# Interface mutations in an antibody Fv modelled against a Sphingomonadales monooxygenase

The starting design is an antibody Fv whose CDR-H3 lies between the helices and strands of its target, an antibiotic biosynthesis monooxygenase from Sphingomonadales. Everything said here about structure and binding comes from computation, not measurement.

Target sequence: MTLTRSYSLLAAPGKEAQLEEALGALAGALGKADGCKGTQILRNLDQPGHYRFMENWAGEASRTAAGRGVDKAIMDRLMSALAEPPGTENYDVMD

Starting design: VH: QVQLVQSGPEVKKPGASVKVSCKASGYTSDPYRISWVRQAPGQGLEWLGWIDFKFKKANYAQKFQGRVTMTTDTSTSTASMELRSLRSDDTAVYYCARRPLGLDYAYAGSDSDWVDPWGQGTLVTVSS VL: DIQMTQSPVSLSASVGDRVTITCRASQSIRTGLNWYQQKPGRAPKLLIYYADILATGGPSRFSGRGSETEFSLTISSLQPEDFATYYCQQEDLTPSTFGQGTKLEIK

The predicted pose of the binder on its target:
């Protein structure tokens, strides 16, 4: 089943550029993976410092395989830019 | 070598409090989530809560709400768990355990980074 | 809270046997399930994380399967050092919860 995974992210003060850079690197890495149907990086226009990262997958197995291939340095840089733990949600795509 | 070293055994009376510490050493990635788990004699594993090491945000099992406080000290790479209003059925071995903290555990990186060491355990005995 | 139910509670098996232990979640945890091995007097040891990923240094005879609510741990050819208690744990949703454990004994 196709899967959309959503991450809600809050940048630490002054870390907005770092978070955006890390999300771009993550999107680049995932975009090369089998079963990735695309990603989006969303900046919340109403809440400064808030972002959403959307991942679209052919299925769960594709997501987990791709995640194992992501350079740890990308993830470390992403996590160090956050003010709080990321939120996560999963969606079935209904079109 | 990566390891979690816990404080020594404790003997307490009912109504007292206990604080168990867990020091992380040798890890290349900070911060991590620290989970606390206990095991009463002859029983299974029971989760008490976890704390995000960097964010200092804790989540407690409902059974322990109001009796437990988890903290971290990033300067010493130490997590602590305090359990208050002790009862005899709190007698157990208390473990800390490290968990990868990323967007998702699918993003744990290479297999060598997915080491999930447990501390050696701390026996807490509550008796009158 | 998510209830994790293991089956069987205990079993006896011989060296060389294929053994399967199951874990059922009361609601979907996707693939956020870990398996641990614990020997008497020792801390638990991570065997499988994210339902089917073998932990670093773990023996290849251990495998995990499952998603949503139904999961299993299989030992393809039981060795003497595999006699222990096995626990599943979900960490997809807070609060995290453990199964009751499965004690694997020598026959």
């Amino acid at each position: 089943m196709t899967l959309t995974r959503s991450y809600s992210l809050l940048a630490a003060p002054g870390k907005e550029a770092q978070l955006e850079e890390a999300l771009g690197a993550l999107a680049g890495a995932l975009g090369k993976a089998d079963g990735c149907k695309g990603t989006q990086i969303l900046r919340n226009l109403d809440q400064p410092g808030h972002y959403r990262f959307m991942e679209n997958w052919a299925g769960e197995a594709s997501r987990t395989a791709a995640g194992r291939g992501v350079d740890k340095a990308i993830m470390d840089r992403l996590m160090s830019a956050l003010a709080e733990p990321p939120g996560t949600e999963n969606y079935d795509v209904m079109d | 070598q990566v390891q979690l070293v816990q404080s020594g055994p404790e003997v307490k009376k009912p109504g007292a409090s206990v604080k168990v510490s867990c020091k992380a050493s040798g890890y290349t990635s900070d911060p991590y989530r620290i989970s606390w788990v206990r095991q009463a004699p002859g029983q299974g594993l029971e989760w008490l809560g976890w704390i995000d090491f960097k964010f200092k945000k804790a989540n407690y099992a409902q059974k322990f709400q109001g009796r437990v406080t988890m903290t971290t000290d990033t300067s010493t790479s130490t997590a602590s768990m305090e359990l208050r209003s002790l009862r005899s059925d709190d007698t157990a071995v208390y473990y800390c355990a490290r968990r990868p903290l990323g967007l998702d555990y699918a993003y744990a990186g290479s297999d060598s980074d997915w080491v999930d060491p447990w501390g050696q355990g701390t026996l807490v005995t509550v008796s009158s | 809270d998510i209830q994790m139910t293991q089956s069987p509670v205990s079993l006896s098996a011989s060296v060389g046997d294929r053994v399967t232990i199951t874990c059922r979640a009361s609601q979907s945890i996707r693939t956020g399930l870990n398996w641990y091995q614990q020997k008497p007097g020792r801390a638990p040891k991570l065997l499988i994380y994210y339902a089917d990923i073998l932990a670093t240094g773990g023996p290849s005879r251990f495998s995990g399967r499952g998603s949503e609510t139904e999961f299993s741990l299989t030992i393809s050819s039981l060795q003497p050092e595999d006699f222990a208690t096995y626990y599943c744990q979900q960490e997809d949703l807070t609060p995290s919860t453990f199964g009751q454990g499965t004690k694997l004994e020598i026959k």

Numbering is sequential along each chain. Binder residues are labelled VH or VL, and unlabelled residues belong to the target.

In CDR-H3, VH Leu103 and VH Tyr107 meet a largely hydrophobic surface around Tyr7 and Met75, while VH Asp104 pairs with Arg5 and Arg63. CDR-H2 covers the stretch from Met79 to Pro85, and the light chain rests on the helix bearing Glu60, Thr64 and Arg68. This design is the first lead.

## VH Asp104→Leu and VL Ile53→Thr

VH Asp104 forms salt bridges with Arg5 and Arg63, and VL Ile53 (CDR-L2) lies against Arg68. The predicted interaction suffers in this mutant. Neither replacement holds a contact, probably because leucine cannot pair with the arginines and threonine offers less nonpolar surface than isoleucine.

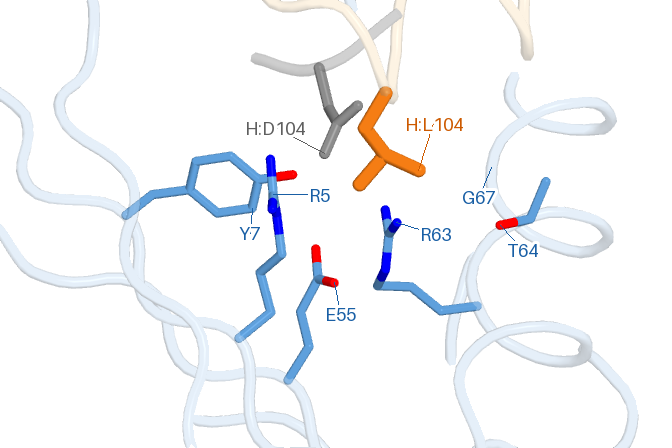
VH Asp104→Leu near Arg5, Tyr7 and Arg63, with the old side chain gray, the new one orange and target residues blue. Each close-up shows one of several predicted models, with close polar atoms joined by dashes; the description keeps to bonds found in a majority of the models.

## VH Pro31→Leu and VL Arg30→Leu

VH Pro31 (CDR-H1) makes no lasting contact, and VL Arg30 (CDR-L1) sits near the like-charged Arg5. This mutant is predicted to bind better and becomes the current lead, carrying both mutations forward. VH Leu31 reaches Asp76 and Met79, and VL Leu30 lies against Glu60. Added packing and relief of charge repulsion may both contribute.

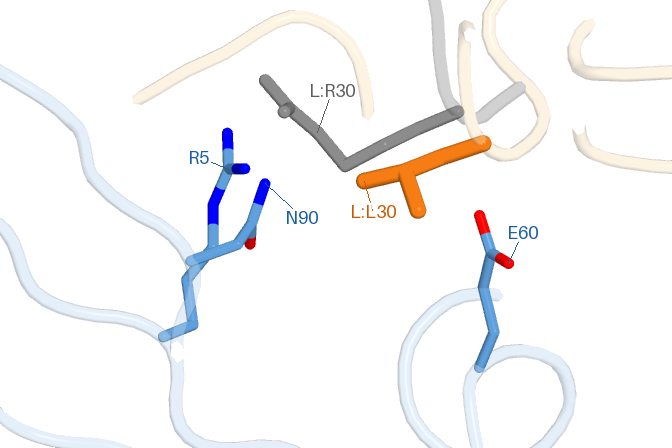
VL Arg30→Leu with Arg5, Glu60 and Asn90.

## VH Lys54→Val and VH Asp111→Trp

VH Lys54 (CDR-H2) rests against Ser80, while VH Asp111 (CDR-H3) has no stable partner. The pair seems to hurt predicted binding. The valine loses Ser80, the tryptophan only grazes Lys72, and the salt bridge from VH Asp113 to Lys72 disappears. Valine may be too short to span the gap.

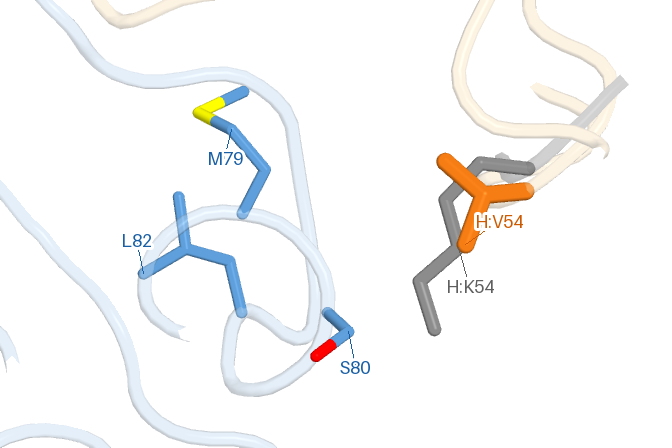
VH Lys54→Val beside Met79, Ser80 and Leu82.

## VH Leu103→Gln and VL Tyr50→Trp

VH Leu103 nestles among Tyr7, Met75, Leu78 and Pro86, and VL Tyr50 (CDR-L2) covers Thr64. The modelled complex is likely far looser than with the current lead. The glutamine leaves the pocket, the tryptophan hardly meets Thr64, and VH Asp104 loses its polar contacts. A polar amide is presumably a poor match for this hydrophobic site.

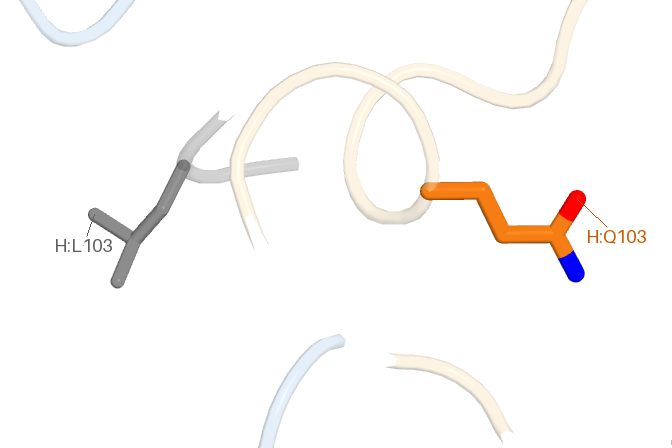
VH Leu103→Gln, with the old binder laid onto the new pose and no target residue close enough to draw.

## VH Leu31→Gln and VH Leu103→Tyr

VH Leu31 touches Asp76 and Met79, and VH Leu103 occupies the hydrophobic pocket. The predicted interaction suffers greatly. The binder repositions, with the glutamine retaining only Met79 and the tyrosine only Met75. The pocket may not accommodate a larger, rigid ring.

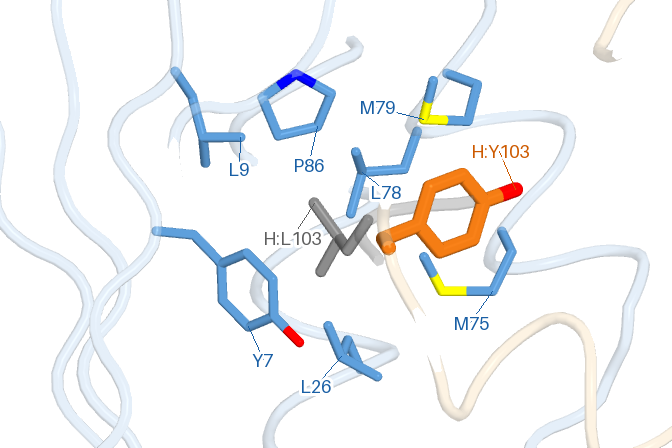
VH Leu103→Tyr with Tyr7, Met75, Leu78, Met79 and Pro86.

## VH Asp104→Val and VL Tyr49→Gln

In the current lead, VH Asp104 bridges Arg5 and Arg63 and hydrogen-bonds to Tyr7, while the framework residue VL Tyr49 has no regular contact. This mutant is dropped, with much weaker predicted binding. The Fv settles differently, leaving the valine against Met79 and the glutamine unengaged. As with leucine at this position, losing the carboxylate is a likely cause.

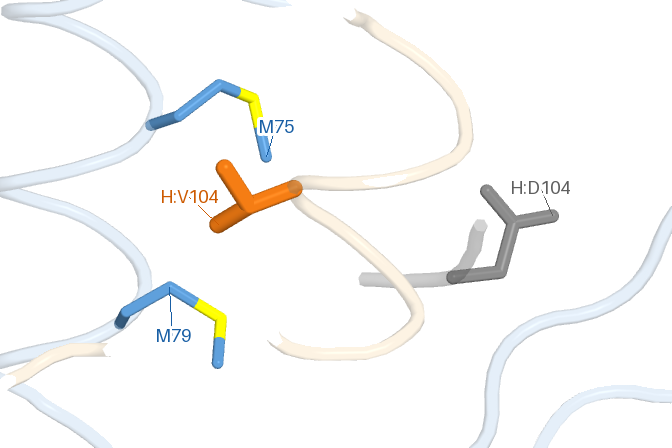
VH Asp104→Val near Met75 and Met79, with the old binder laid onto the new pose.

## VH Leu31→Tyr and VH Phe55→Leu

VH Leu31 meets Asp76 and Met79, and VH Phe55 (CDR-H2) spreads across Met79 and the loop from Leu82 to Pro85. These mutations seem to hurt predicted binding severely. No reliable binding arrangement emerges, so contacts cannot explain the result. Loss of the broad ring and crowding by the tyrosine are both possible.

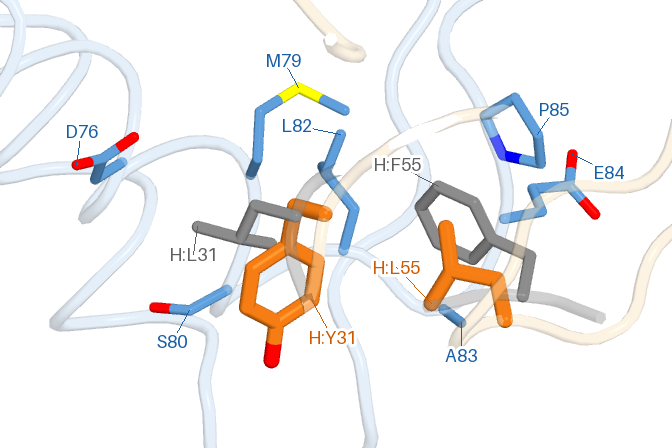
VH Phe55→Leu and VH Leu31→Tyr with Asp76, Met79, Ser80 and the Leu82 to Pro85 loop.

## VH Asp113→Ala and VL Ile53→Tyr

VH Asp113 (CDR-H3) pairs with Lys72, and VL Ile53 contacts Arg68. The modelled complex is likely no different in strength, so the current lead stays. The salt bridge goes, but the tyrosine keeps Arg68 and VH Tyr105 gains hydrogen bonds to Glu60 and Arg63. The bridge may be dispensable, or its loss may be offset.

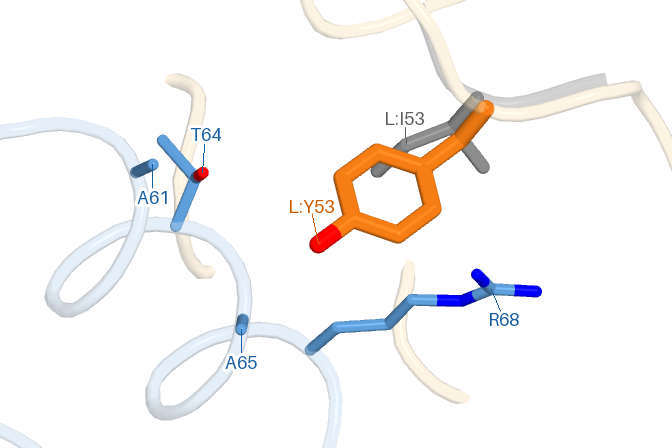
VL Ile53→Tyr beside Ala61, Thr64, Ala65 and Arg68.

## VH Phe55→Met and VL Thr31→Ser

VH Phe55 covers Met79 and the adjoining loop, and VL Thr31 (CDR-L1) hydrogen-bonds to Glu60. The predicted interaction suffers badly, and the Fv cannot be placed with any certainty. Both mutants lacking VH Phe55 behave this way, which suggests a need for its flat aromatic face, although neither changes it alone.

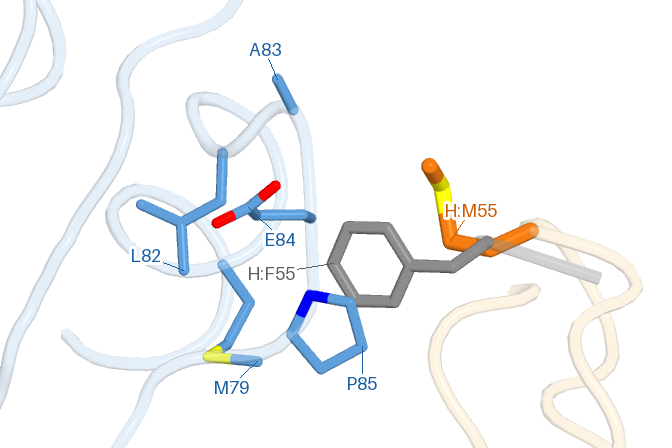
VH Phe55→Met with Met79 and the Leu82 to Pro85 loop, the mutant laid onto the earlier design's pose.

## VH Tyr107→Val and VL Tyr50→Asn

VH Tyr107 reaches Tyr7, Leu30, Gly67, Val70 and Met75 and hydrogen-bonds to Glu55, while VL Tyr50 lies over Thr64. This mutant is discarded, being predicted to bind far worse. In an altered pose, the valine meets Lys72 and Met75 and the asparagine only brushes Thr64. VH Tyr105 takes over the bond to Glu55, apparently without making up for the two lost rings.

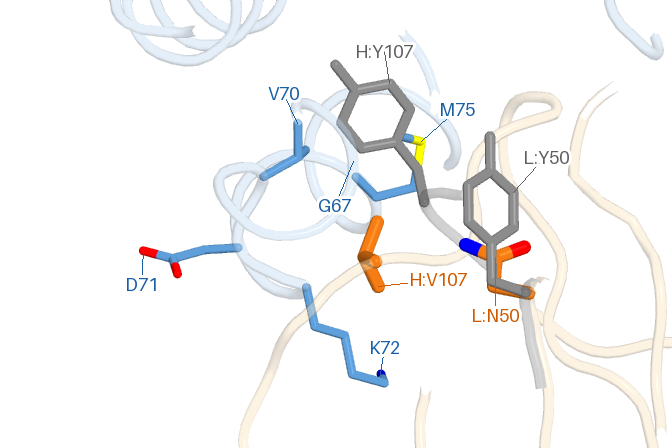
VH Tyr107→Val and VL Tyr50→Asn, with Gly67, Val70, Lys72 and Met75 drawn and the old binder laid onto the new pose.

## VH Leu101→Val and VL Leu30→Arg

VH Leu101 (CDR-H3) skims Met79, and VL Leu30 contacts Glu60. The combination seems to hurt predicted binding. The valine skims Met79 much as before, while the restored arginine touches Glu60 and Asn90 but again approaches Arg5. Repulsion is the likelier explanation, consistent with the earlier gain when this arginine is replaced.

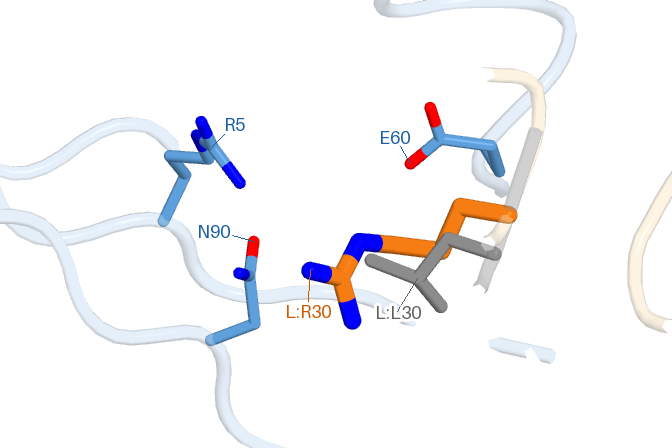
VL Leu30→Arg with Arg5, Glu60 and Asn90.

## VH Gly102→Leu and VL Tyr50→Gly

VH Gly102 (CDR-H3) lies at the edge of Met75, Met79 and Pro86, and VL Tyr50 touches Thr64. The modelled complex is likely looser than with the current lead. The binder moves, and the new leucine meets Tyr7, Met79 and Pro86 while VH Leu103 loses Tyr7 and Met75. The neighbouring leucines may compete for one site, and the new glycine gives up Thr64.

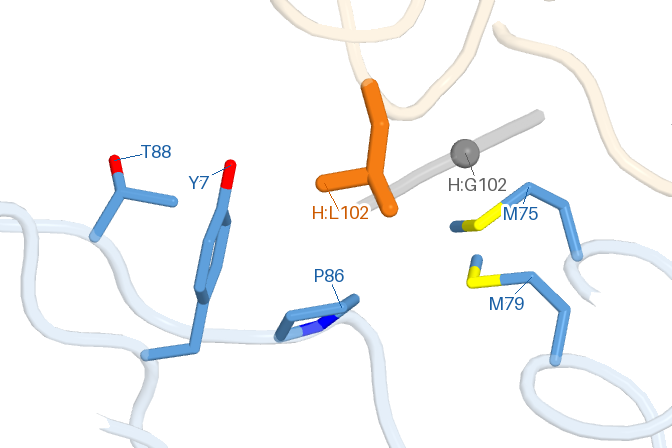
VH Gly102→Leu among Tyr7, Met75, Met79, Pro86 and Thr88.

## VH Lys54→Thr and VH Ala106→Arg

VH Lys54 contacts Ser80, and VH Ala106 (CDR-H3) lightly touches Arg63 and Gly67. The predicted interaction suffers markedly. The threonine loses Ser80, the arginine lies against Lys72 and Met75 in a changed pose, and VH Asp104 releases Tyr7 and Arg63. A bulky cation probably fits poorly on this already basic surface.

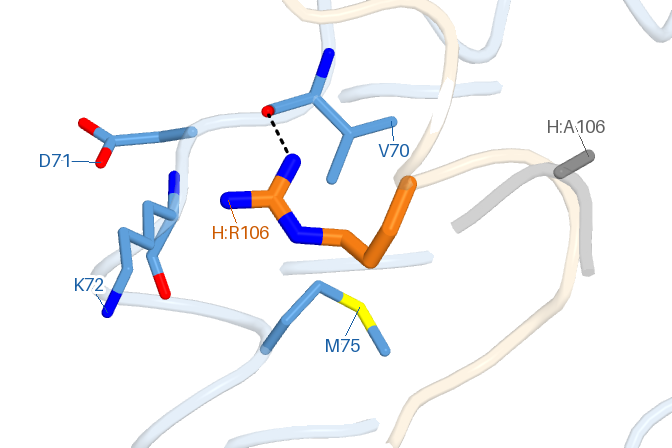
VH Ala106→Arg near Val70, Asp71, Lys72 and Met75, with the old binder laid onto the new pose.

## VH Asp111→Tyr and VL Thr31→His

VH Asp111 is unengaged, and VL Thr31 hydrogen-bonds to Glu60. This mutant brings neither gain nor loss in predicted binding and is not retained. The tyrosine lies against Lys72, which loses its bridge to VH Asp113, and the histidine touches Glu60 without hydrogen bonding. New packing may balance the lost polar contacts.

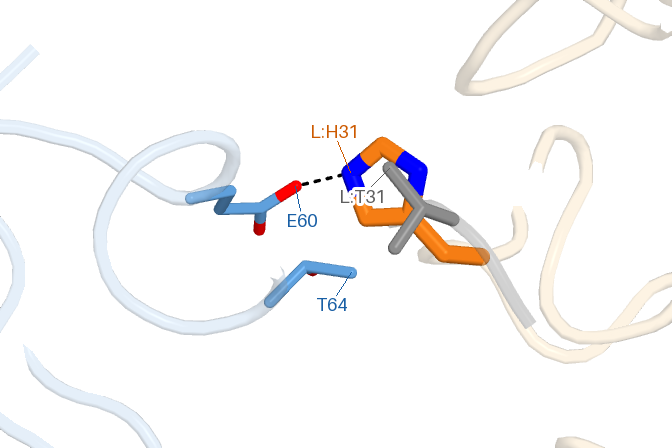
VL Thr31→His beside Glu60 and Thr64.

## VL Gly32→Phe and VL Pro95→Thr

Neither VL Gly32 (CDR-L1) nor VL Pro95 (CDR-L3) has a persistent target contact. The pair seems to help predicted binding, and both mutations enter the current lead. The phenylalanine rests against Arg5, plausibly through a cation–π interaction, while the threonine stays unengaged and could act only indirectly. CDR-H3 also rearranges: VH Tyr105 gains Tyr7 and Gly67, and VH Tyr107 trades Tyr7, Leu30 and Glu55 for Lys72.

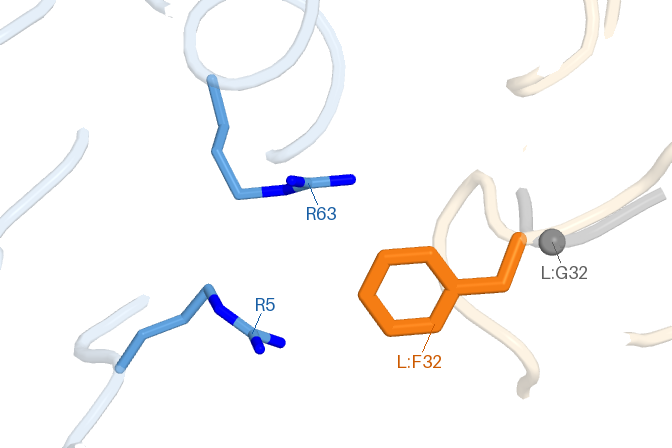
VL Gly32→Phe with Arg5 and Arg63.

## VL Thr31→Asp and VL Ile53→Lys

VL Thr31 now touches Glu60 and hydrogen-bonds to Thr64, and VL Ile53 still contacts Arg68. The modelled complex is likely looser than with the current lead. The Fv shifts, the aspartate pairs with Arg68, the lysine finds no partner, and VH Tyr105 leaves Tyr7 and Gly67. Each new charge may be repelled from the old site, aspartate by Glu60 and lysine by Arg68.

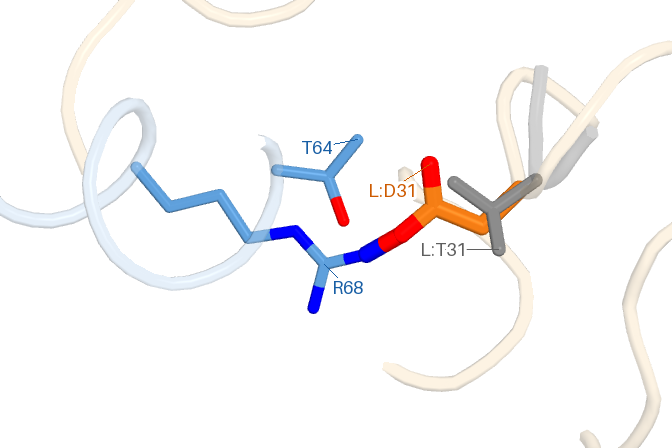
VL Thr31→Asp with Thr64 and Arg68, the old binder laid onto the new pose.

## VH Arg99→Gly and VL Thr31→Asp

VH Arg99 (CDR-H3) has no sustained target contact, and VL Thr31 meets Glu60 and Thr64. The predicted interaction suffers heavily. The aspartate again pairs with Arg68, and VH Tyr105 again loses Tyr7 and Gly67. The glycine contacts nothing, so the contacts do not explain the larger decline, though the arginine may support the loop's shape.

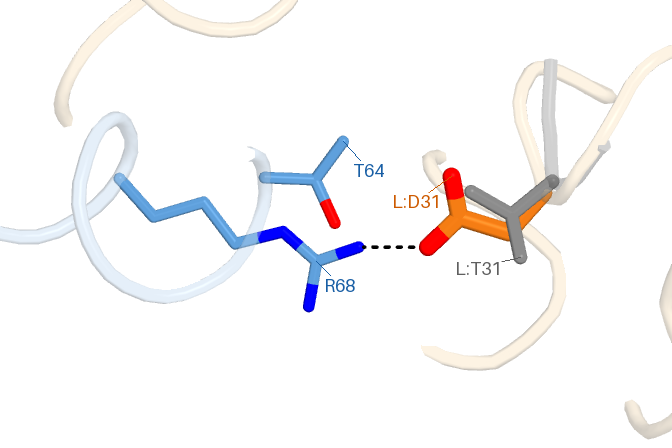
VL Thr31→Asp near Thr64 and Arg68, with the old binder laid onto the new pose.

## VL Ile53→Lys and VL Glu91→Asp

VL Ile53 lies against Arg68, and VL Glu91 (CDR-L3) holds no target contact. This mutant is set aside, with weaker predicted binding. The binder reorients with neither new residue engaged, and VH Tyr105 exchanges Tyr7 and Gly67 for Glu60 and Arg63. Lysine again appears ill suited to a site beside Arg68, although the aspartate may contribute.

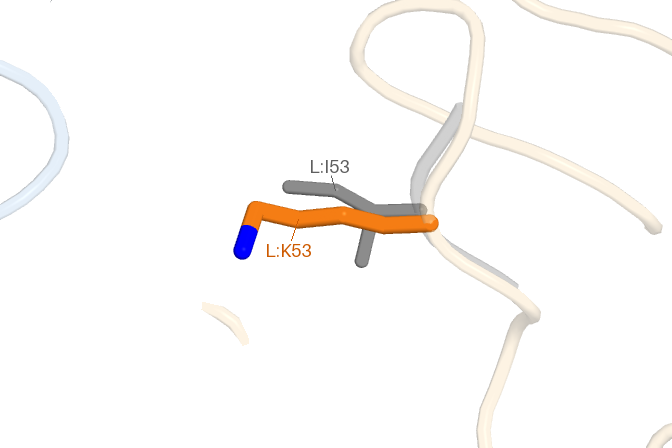
VL Ile53→Lys, with the old binder laid onto the new pose and no target residue near enough to draw.

## The final design and what the target favors

The best design carries VH Pro31→Leu, VL Arg30→Leu, VL Gly32→Phe and VL Pro95→Thr. It is predicted to bind far better than the starting design, with moderate confidence in the modelled interface.

Final design: VH: QVQLVQSGPEVKKPGASVKVSCKASGYTSDLYRISWVRQAPGQGLEWLGWIDFKFKKANYAQKFQGRVTMTTDTSTSTASMELRSLRSDDTAVYYCARRPLGLDYAYAGSDSDWVDPWGQGTLVTVSS VL: DIQMTQSPVSLSASVGDRVTITCRASQSILTFLNWYQQKPGRAPKLLIYYADILATGGPSRFSGRGSETEFSLTISSLQPEDFATYYCQQEDLTTSTFGQGTKLEIK

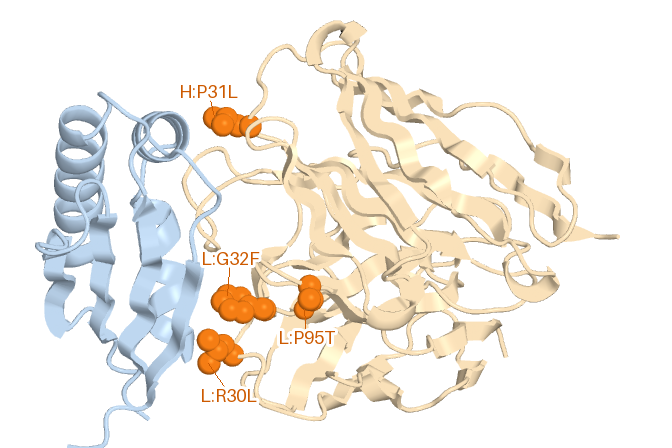
The final complex, with the target pale blue, the binder pale orange and side chains that differ from the start as orange spheres.

Because the mutations come in pairs, individual preferences remain inferences. At the centre, the predictions favor leucine at VH 103 for the Tyr7, Met75, Leu78 and Pro86 pocket, aspartate at VH 104 for Arg5 and Arg63, and tyrosines at VH 105 and VH 107 around Met75. Small residues at VH 102 and VH 106 appear to leave room for this arrangement.

Around Met79, Ser80 and the following loop, they favor phenylalanine at VH 55, leucine at VH 31 and the long lysine at VH 54. On the light chain, they favor leucine at VL 30 and an aromatic ring at VL 32 near Arg5, an uncharged residue at VL 31, and isoleucine or tyrosine at VL 53 against Arg68. VL Tyr50 and VH Arg99 are best kept, since every mutant replacing them fares worse.

The predictions disfavor positive charge beside Arg5 or Arg68, aspartate at VL 31 near Glu60, and glutamine or tyrosine in place of VH Leu103. A new salt bridge or added hydrophobic contact is not expected to help when it comes at the cost of the CDR-H3 packing.